Client: How does an antibody grip a surface where acidic and basic side chains crowd together among glycines, prolines and a tryptophan? That is the problem at this site on a bacterial quercetin dioxygenase-like cupin family protein.

The target sequence is: MDIRKIDWNSIPWTPVRDGVERKAFSGDGATLALHRLKPGHEPKPHAHENEQIAYILAGTIRFVVGEEEHIIGPGGLLVIPPNIVHWGEVVGDEDVLNLDVFTPRRPEYA

The starting Fv is: VH: QVQLVQSGAEVKKPGASVKVSCKASGYALAFDYTNWVRQAPGQGLEWMGEIDFYDGDTYYDEKFQGRVTMTRDTSISTAYMELSRLRSDDTAVYYCAREAYGIGHSEDYWGQGTTVTVSS VL: DIQMTQSPSFLSASVGDRVTITCRASQSVFFFLAWYQQKPEKAPKRLIYKASKLASGVPSRFSGSGSGTEFTLTISSLQPEDFATYYCQQSYFAPYTFGQGTKLEIK

Predicted starting complex, target first:
Amino acid sequence: MDIRKIDWNSIPWTPVRDGVERKAFSGDGATLALHRLKPGHEPKPHAHENEQIAYILAGTIRFVVGEEEHIIGPGGLLVIPPNIVHWGEVVGDEDVLNLDVFTPRRPEYA
Amino acid sequence: QVQLVQSGAEVKKPGASVKVSCKASGYALAFDYTNWVRQAPGQGLEWMGEIDFYDGDTYYDEKFQGRVTMTRDTSISTAYMELSRLRSDDTAVYYCAREAYGIGHSEDYWGQGTTVTVSS
Amino acid sequence: DIQMTQSPSFLSASVGDRVTITCRASQSVFFFLAWYQQKPEKAPKRLIYKASKLASGVPSRFSGSGSGTEFTLTISSLQPEDFATYYCQQSYFAPYTFGQGTKLEIK
Repeated sequence: MDIRKIDWNSIPWTPVRDGVERKAFSGDGATLALHRLKPGHEPKPHAHENEQIAYILAGTIRFVVGEEEHIIGPGGLLVIPPNIVHWGEVVGDEDVLNLDVFTPRRPEYA
Repeated sequence: QVQLVQSGAEVKKPGASVKVSCKASGYALAFDYTNWVRQAPGQGLEWMGEIDFYDGDTYYDEKFQGRVTMTRDTSISTAYMELSRLRSDDTAVYYCAREAYGIGHSEDYWGQGTTVTVSS
Repeated sequence: DIQMTQSPSFLSASVGDRVTITCRASQSVFFFLAWYQQKPEKAPKRLIYKASKLASGVPSRFSGSGSGTEFTLTISSLQPEDFATYYCQQSYFAPYTFGQGTKLEIK
């Protein structure tokens, strides 16, 4: 049995690129990543084998998934299927706080 | 002022390897990608691959898969590209490039290029 | 891979002319398109990013337009220093491919 108590506040923010920071941890089957995105950051399109569930905690983000655009504010959720190109950009002048759940786990994050 | 300074020109025989370095100076660009681009004499630009300077993650054009290795040493702000099993058609100028984006602006930085000549 | 095709491959023009160079992607790259200028024996320099945004220090006579699969670079009034080779590059999905280039020469 592998029971672990995780404290987000004890996990430091790691810079990803200008205007983007991340902190993350993994269980055995999934990874949770918390991203902080500033207005004006340069979007970087990417794809991965993991299914991604994005949960917006603050700010408003424009996600483009394949050819579909989705504008999501606080409390909003989006499922991003595996292996589809996606990218996001901040809408307006508030920072975005985005919790991502990945399955299977992403060991390169944590 | 940011500069990317590359290692000097190399002359190699077919079958050898070459390792080109790319050092950032004047300001450390800690958290962006380093791209490698080559240009054969009289030809266009050819993207070879990239390395995430932060975590070392790489992506290579499939044309070079198995022959190219990109690495970095964050302590000296230097990226490296190694190309093995050289052929005469690998003769080219090899560039490193990094991009810096801020809110409302973009700057790009290119090394001066490294000439690699592969001849028998 | 996403193929990038430039047109024309070669262009002869005079100082003061307006020129247009086009770039076609084999699939949509949205706005993830850049234009570069390269002079002989020099590294490339970015002119345009995100299809239409002017890079730092680039003169306003350069402009970019388009999205999806069709893009243009326009020079509104050629200057002597603009005779160079121009490349488009997509940054949507790796490998980040370049167009074959457009050589702009003095007539």

Consultant: Burying polar groups strips away their water, and an interface has to repay that cost through packing, hydrogen bonds or paired charges. All structures here are modeled, and every effect on binding is predicted rather than measured. Binder residues carry HC or LC for the heavy or light chain, and unprefixed residues belong to the target. Numbering is sequential along each chain.

Client: The starting design has no reliable pose, so its contacts are unknown. What does LC F30H in CDR-L1 do?

Consultant: It ranks higher and becomes the baseline. LC H30 rests against target W87. Histidine keeps a flat ring while adding polarity, which may suit a tryptophan with polar neighbors.

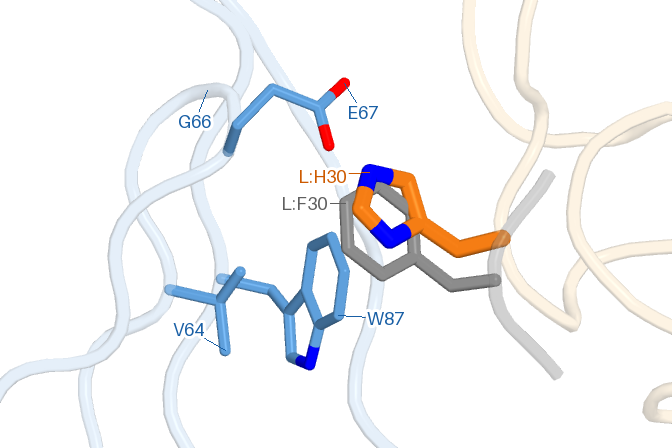
LC F30H near V64, G66, E67 and W87, with the old side chain gray, the new one orange and target residues blue. In every panel, a dashed line is a polar contact in that particular model; the description keeps to bonds found in a majority of the models.

Client: HC E50 forms a salt bridge with K44, and HC Y101 lies against E42. What about HC E50Q with HC Y101K?

Consultant: That is a large predicted loss, so the baseline stays. The variant has no dependable pose. Removing an acid and adding a base near K44 could upset the charge balance, but neither mutation can be blamed separately.

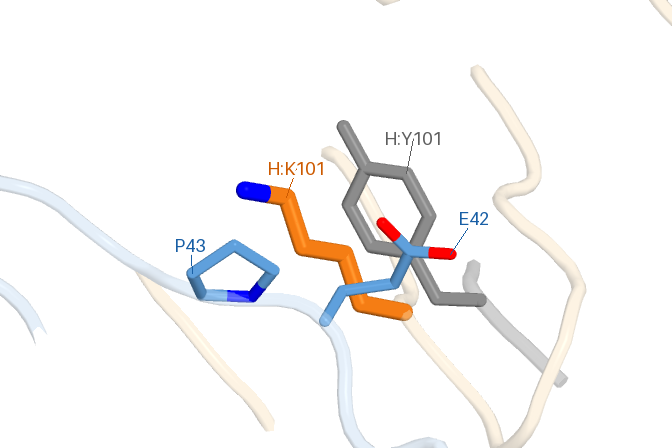
HC Y101K with target E42 and P43.

Client: Suppose that tyrosine against E42, in CDR-H3, changes alone, as HC Y101L.

Consultant: This variant ranks far higher and is carried forward. HC L101 contacts both R17 and E42. HC D32 also meets R17, and HC I103 reaches D18 and H41, while HC F31 and HC D57 lose their packing against P15 and E108, respectively. A smaller, nonpolar side chain probably fits better along the carbon stems of the charged residues.

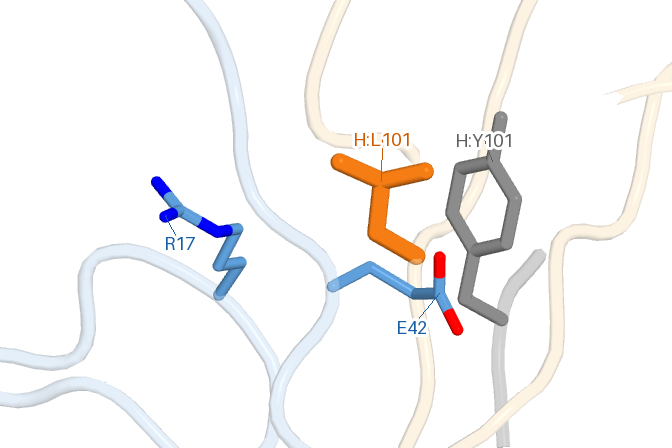
HC Y101L with target R17 and E42.

Client: How about HC G104N with LC V29I? The glycine's backbone hydrogen-bonds to G40 and E42, and the valine has no lasting target contact.

Consultant: The calculation favors the pair, and both join the baseline. HC N104 keeps the backbone bond to G40 and adds packing there, though its bond to E42 goes, as does that from HC I103 to D18. LC I29 makes no consistent contact. The benefit could come from the added packing or from internal support of CDR-L1.

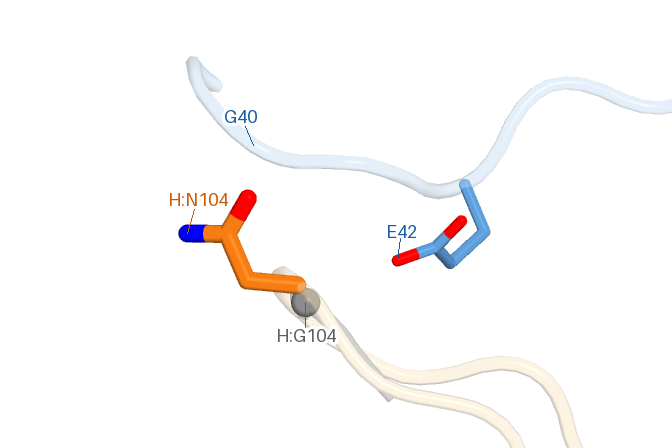
HC G104N with target G40 and E42.

Client: HC G102 only grazes D18, G40, H41 and E42, while LC K50 pairs with E42. How do HC G102Y and LC K50R fare?

Consultant: They underperform in silico and are dropped. HC Y102 meets D18, and LC R50 bridges to E42 and E89 while touching P43. However, the salt bridge from HC E50 to K44 disappears, along with the packing of HC L101 against R17 and HC I103 against D18. The new contacts apparently fail to repay those losses.

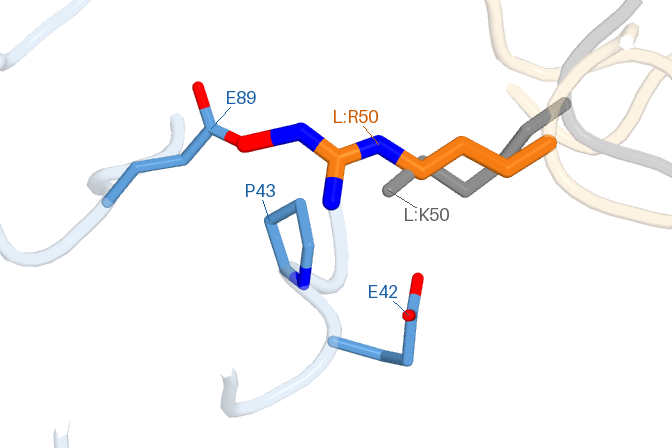
LC K50R with target E42, P43 and E89.

Client: Consider HC Y33A with HC L101E. The tyrosine leans on K44, and in this baseline the leucine touches R17, E42 and K44.

Consultant: The pair is strongly disfavored by the calculation, and neither is kept. Neither new residue holds a target contact, and HC N104 lets go of G40. Alanine removes a broad packing surface, and glutamate may be repelled by E42, so either could be responsible.

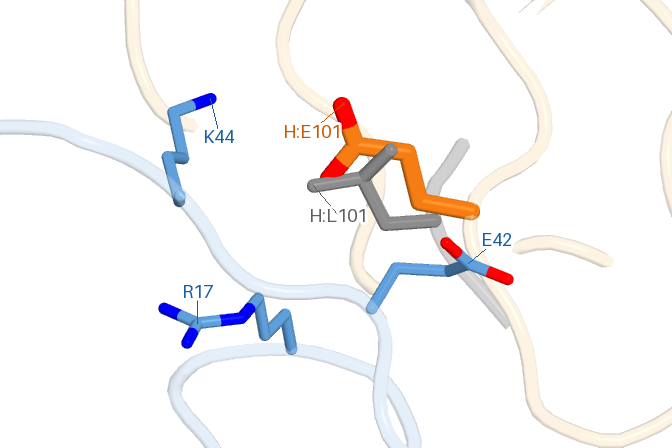
HC L101E with target R17, E42 and K44.

Client: What does HC G102K do alone, replacing the glycine that skims D18 and G40 through E42?

Consultant: It ranks lower, so glycine stays. The pose shifts, with the lysine lying against E42 and its neighbors forming new hydrogen bonds, but HC L101 loses both R17 and E42. Even beside acidic residues, a lysine here seems hard to accommodate without displacing the loop.

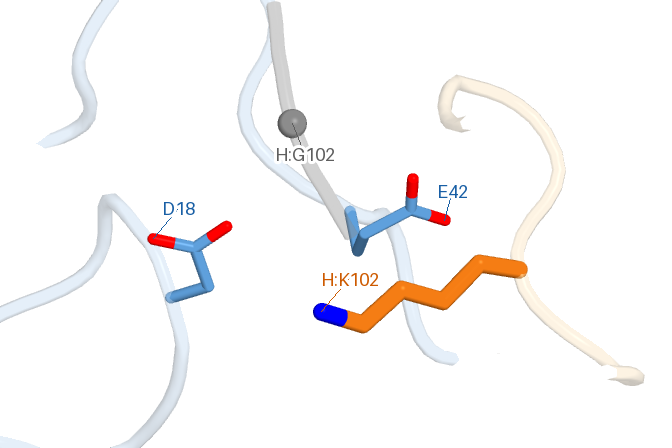
HC G102K with target D18 and E42, the old binder overlaid on the new pose.

Client: HC D57 sits near another acid, E108, and LC A94 has no regular contact with the target. What happens with HC D57I plus LC A94P?

Consultant: There is a predicted gain, and this becomes the baseline. HC I57 packs against E108. LC P94 still lacks a stable contact, but its neighbor LC F93 now reaches A47. Relief of charge repulsion is a plausible cause, as is a stiffer CDR-L3, and this variant cannot separate them.

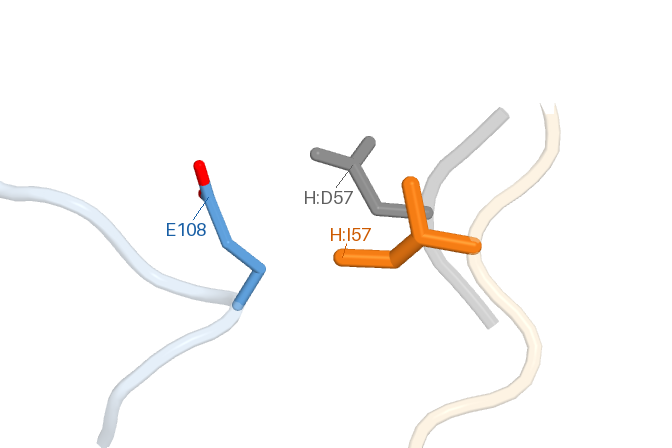
HC D57I with target E108.

Client: LC H30 now hydrogen-bonds to the G66 backbone and touches E67 and W87. LC F32 covers P43, P45 and W87. What of LC H30T with LC F32G?

Consultant: The variant ranks far lower and is set aside. No trustworthy pose emerges. Removing both rings probably strips away much of the packing around W87 and the prolines, and glycine may also loosen the loop.

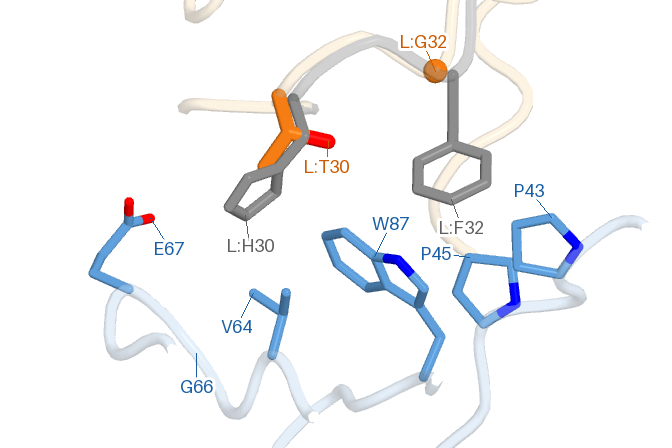
LC H30T and LC F32G with target P43, P45, V64, G66, E67 and W87, the variant overlaid on the earlier pose.

Client: HC F31 has no persistent target contact. How does HC F31T compare?

Consultant: It brings a large predicted loss, so phenylalanine remains. The threonine touches P15, but HC D32 and HC L101 leave R17, and HC I103 trades its packing against D18 for a backbone hydrogen bond. The ring may support the surrounding loops, although its own target contacts do not explain the result.

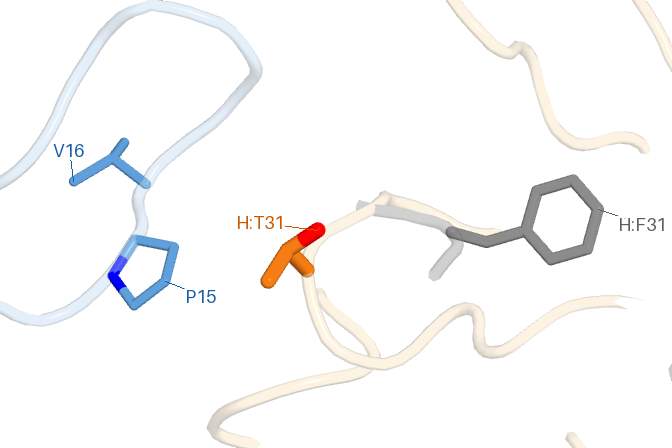
HC F31T with target P15 and V16, the old binder overlaid on the new pose.

Client: HC I103 nestles against D18, G40 and H41. And HC I103T?

Consultant: It underperforms badly in silico and is not retained. Threonine merely brushes D18, HC L101 loses R17, and HC N104 loses G40. The larger nonpolar surface of isoleucine likely helps seat this whole stretch of CDR-H3.

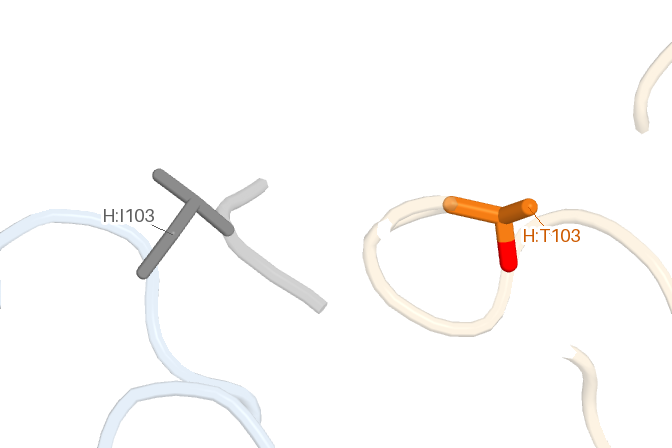
HC I103T, the old binder overlaid on the new pose, with no target residue near enough to draw.

Client: LC K53 makes only glancing contact with E42. What does LC K53R change?

Consultant: The ranking is essentially level, and the baseline keeps lysine. Arginine forms a salt bridge with E42, HC G102 gains a backbone bond to that residue, and HC L101 touches K44. Since LC K50 already pairs with E42, another positive partner may add little.

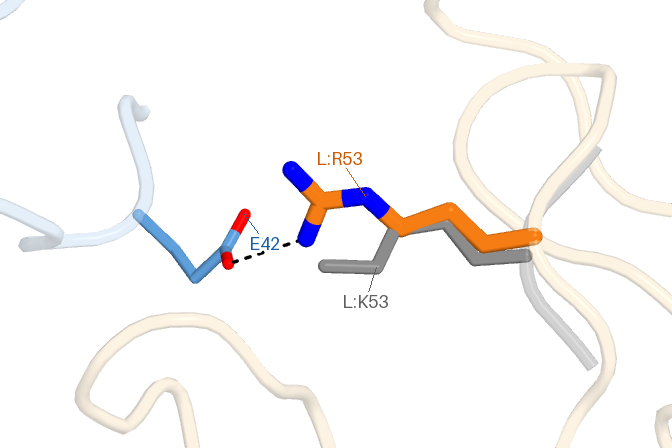
LC K53R with target E42.

Client: What if HC F31T and HC G102K come together, replacing a ring with no firm contact and a glycine that lightly touches D18 and G40 through E42?

Consultant: The calculation strongly disfavors the combination, leaving the baseline unchanged. Threonine meets P15 and lysine meets D18, but HC D32 and HC L101 lose R17, and HC I103 stops packing against D18. This resembles HC F31T alone, suggesting the same disturbance.

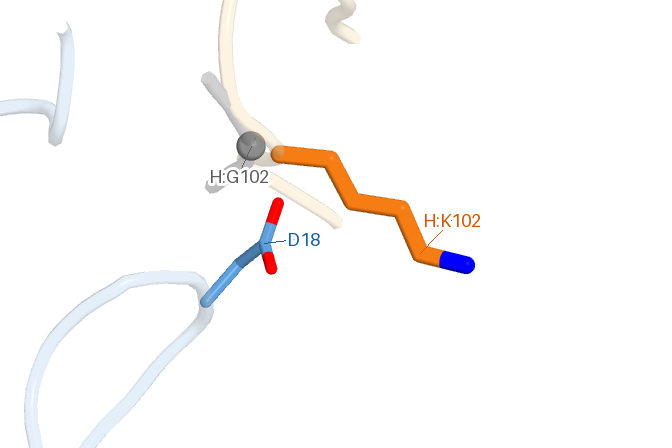
HC G102K with target D18.

Client: And HC F31T with HC H105K? The phenylalanine has no fixed target partner, while the histidine's backbone hydrogen-bonds to E42.

Consultant: This is a predicted loss, and neither mutation stays. HC T31 only skims P15, V16 and R17, and HC K105 has no sustained contact. The drop is smaller than with HC F31T alone, for reasons the contacts do not reveal.

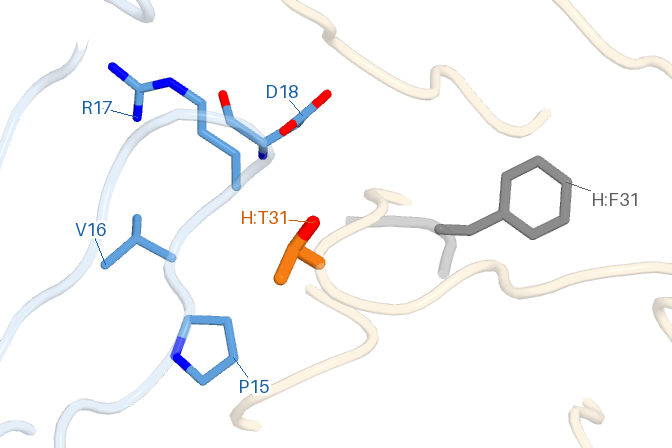
HC F31T with target P15, V16, R17 and D18, the old binder overlaid on the new pose.

Client: HC Y33 lies along K44. How does HC Y33Q do?

Consultant: It ranks much lower, so tyrosine is kept. Glutamine hardly reaches K44. Contacts appear elsewhere with P15 and K38, but packing against R17 and D18 is lost. The ring probably gives the lysine's carbon chain a platform that neither glutamine nor alanine supplies.

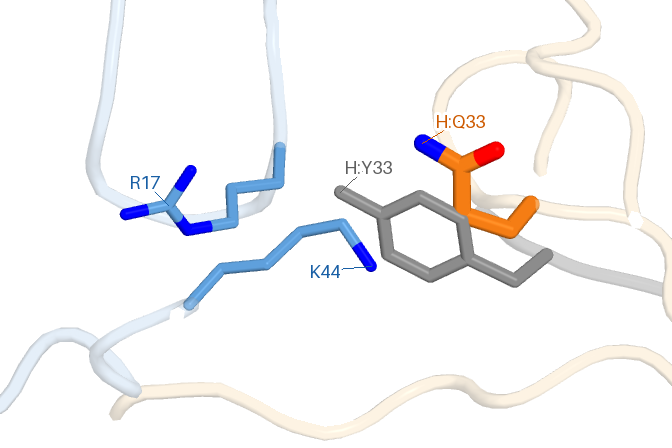
HC Y33Q with target R17 and K44.

Client: HC L101 spans R17 and E42. What about HC L101T?

Consultant: Threonine underperforms in silico, and leucine stays. It keeps E42 but misses R17, while HC I103 loses its packing against D18 and HC N104 its backbone bond to G40. It may be too short and polar to do the leucine's job.

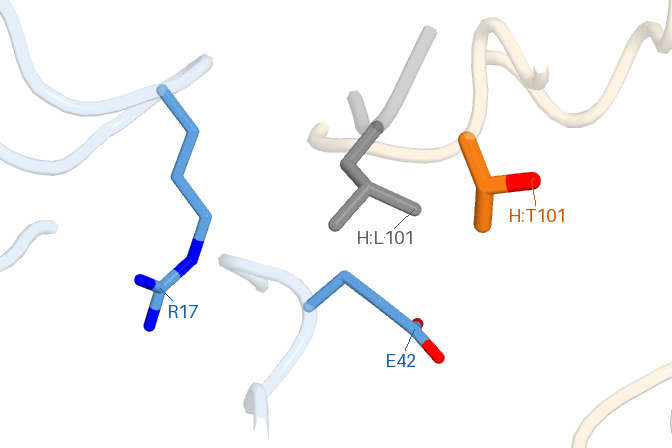
HC L101T with target R17 and E42.

Client: And HC L101Q, at that same contact with R17 and E42?

Consultant: The predicted loss is large, and the baseline holds. Glutamine also retains only E42, and neighboring binder residues lose packing against R17, D18 and G40. Length alone seems insufficient, perhaps because an amide is costly to bury here.

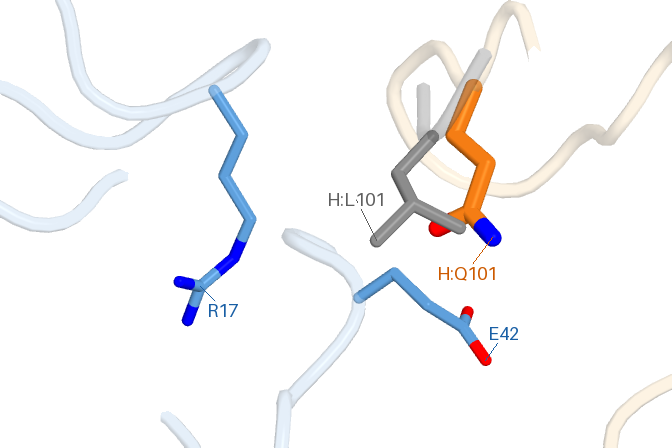
HC L101Q with target R17 and E42.

Client: Which design ranks highest overall?

Consultant: The one carrying HC D57I, HC Y101L, HC G104N, LC V29I, LC F30H and LC A94P. It ranks far above the start, and its interface is predicted with confidence.

Its sequence is: VH: QVQLVQSGAEVKKPGASVKVSCKASGYALAFDYTNWVRQAPGQGLEWMGEIDFYDGITYYDEKFQGRVTMTRDTSISTAYMELSRLRSDDTAVYYCAREALGINHSEDYWGQGTTVTVSS VL: DIQMTQSPSFLSASVGDRVTITCRASQSIHFFLAWYQQKPEKAPKRLIYKASKLASGVPSRFSGSGSGTEFTLTISSLQPEDFATYYCQQSYFPPYTFGQGTKLEIK

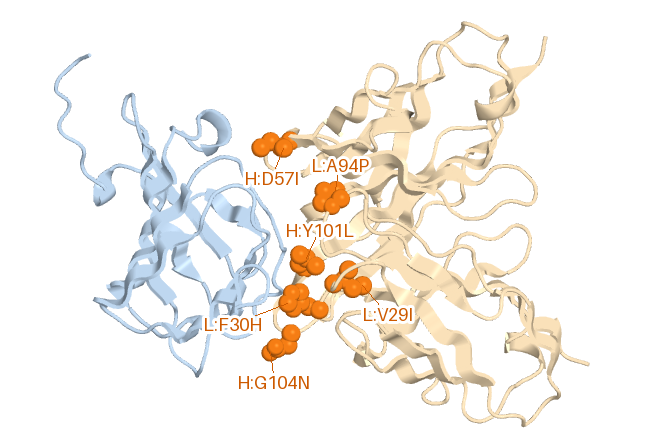
The whole final complex, with the target pale blue, the binder pale orange and side chains that differ from the start as orange spheres.

Client: So what does this target want from a binder?

Consultant: Despite the site's many charges, the predictions favor well-fitted nonpolar packing with selective charge pairing. In CDR-H3, that means HC L101 across R17 and E42, and HC I103 against D18, G40 and H41, with the tiny HC G102 between them. Backbone hydrogen bonds tie HC N104 to G40 and HC H105 to E42. Target K44 takes both a ring, HC Y33, and an acid, HC E50, while LC K50 pairs with E42. HC D32 meets R17, HC Y54 covers V16, and the uncharged HC I57 sits by E108.

On the light chain, the modeled interface relies on rings. LC H30, LC F31, LC F32 and LC Y92 gather around W87, and LC F93 covers A47 and V85.

The predictions disfavor polar replacements for HC L101 or HC I103, a long side chain in place of HC G102, and removing the rings of HC Y33, HC F31, or LC H30 and LC F32 together. HC F31 shows that a residue can matter without a consistent target contact. Extra salt bridges bring no assured predicted gain, and variants that give up packing against R17 and D18 repeatedly rank lower.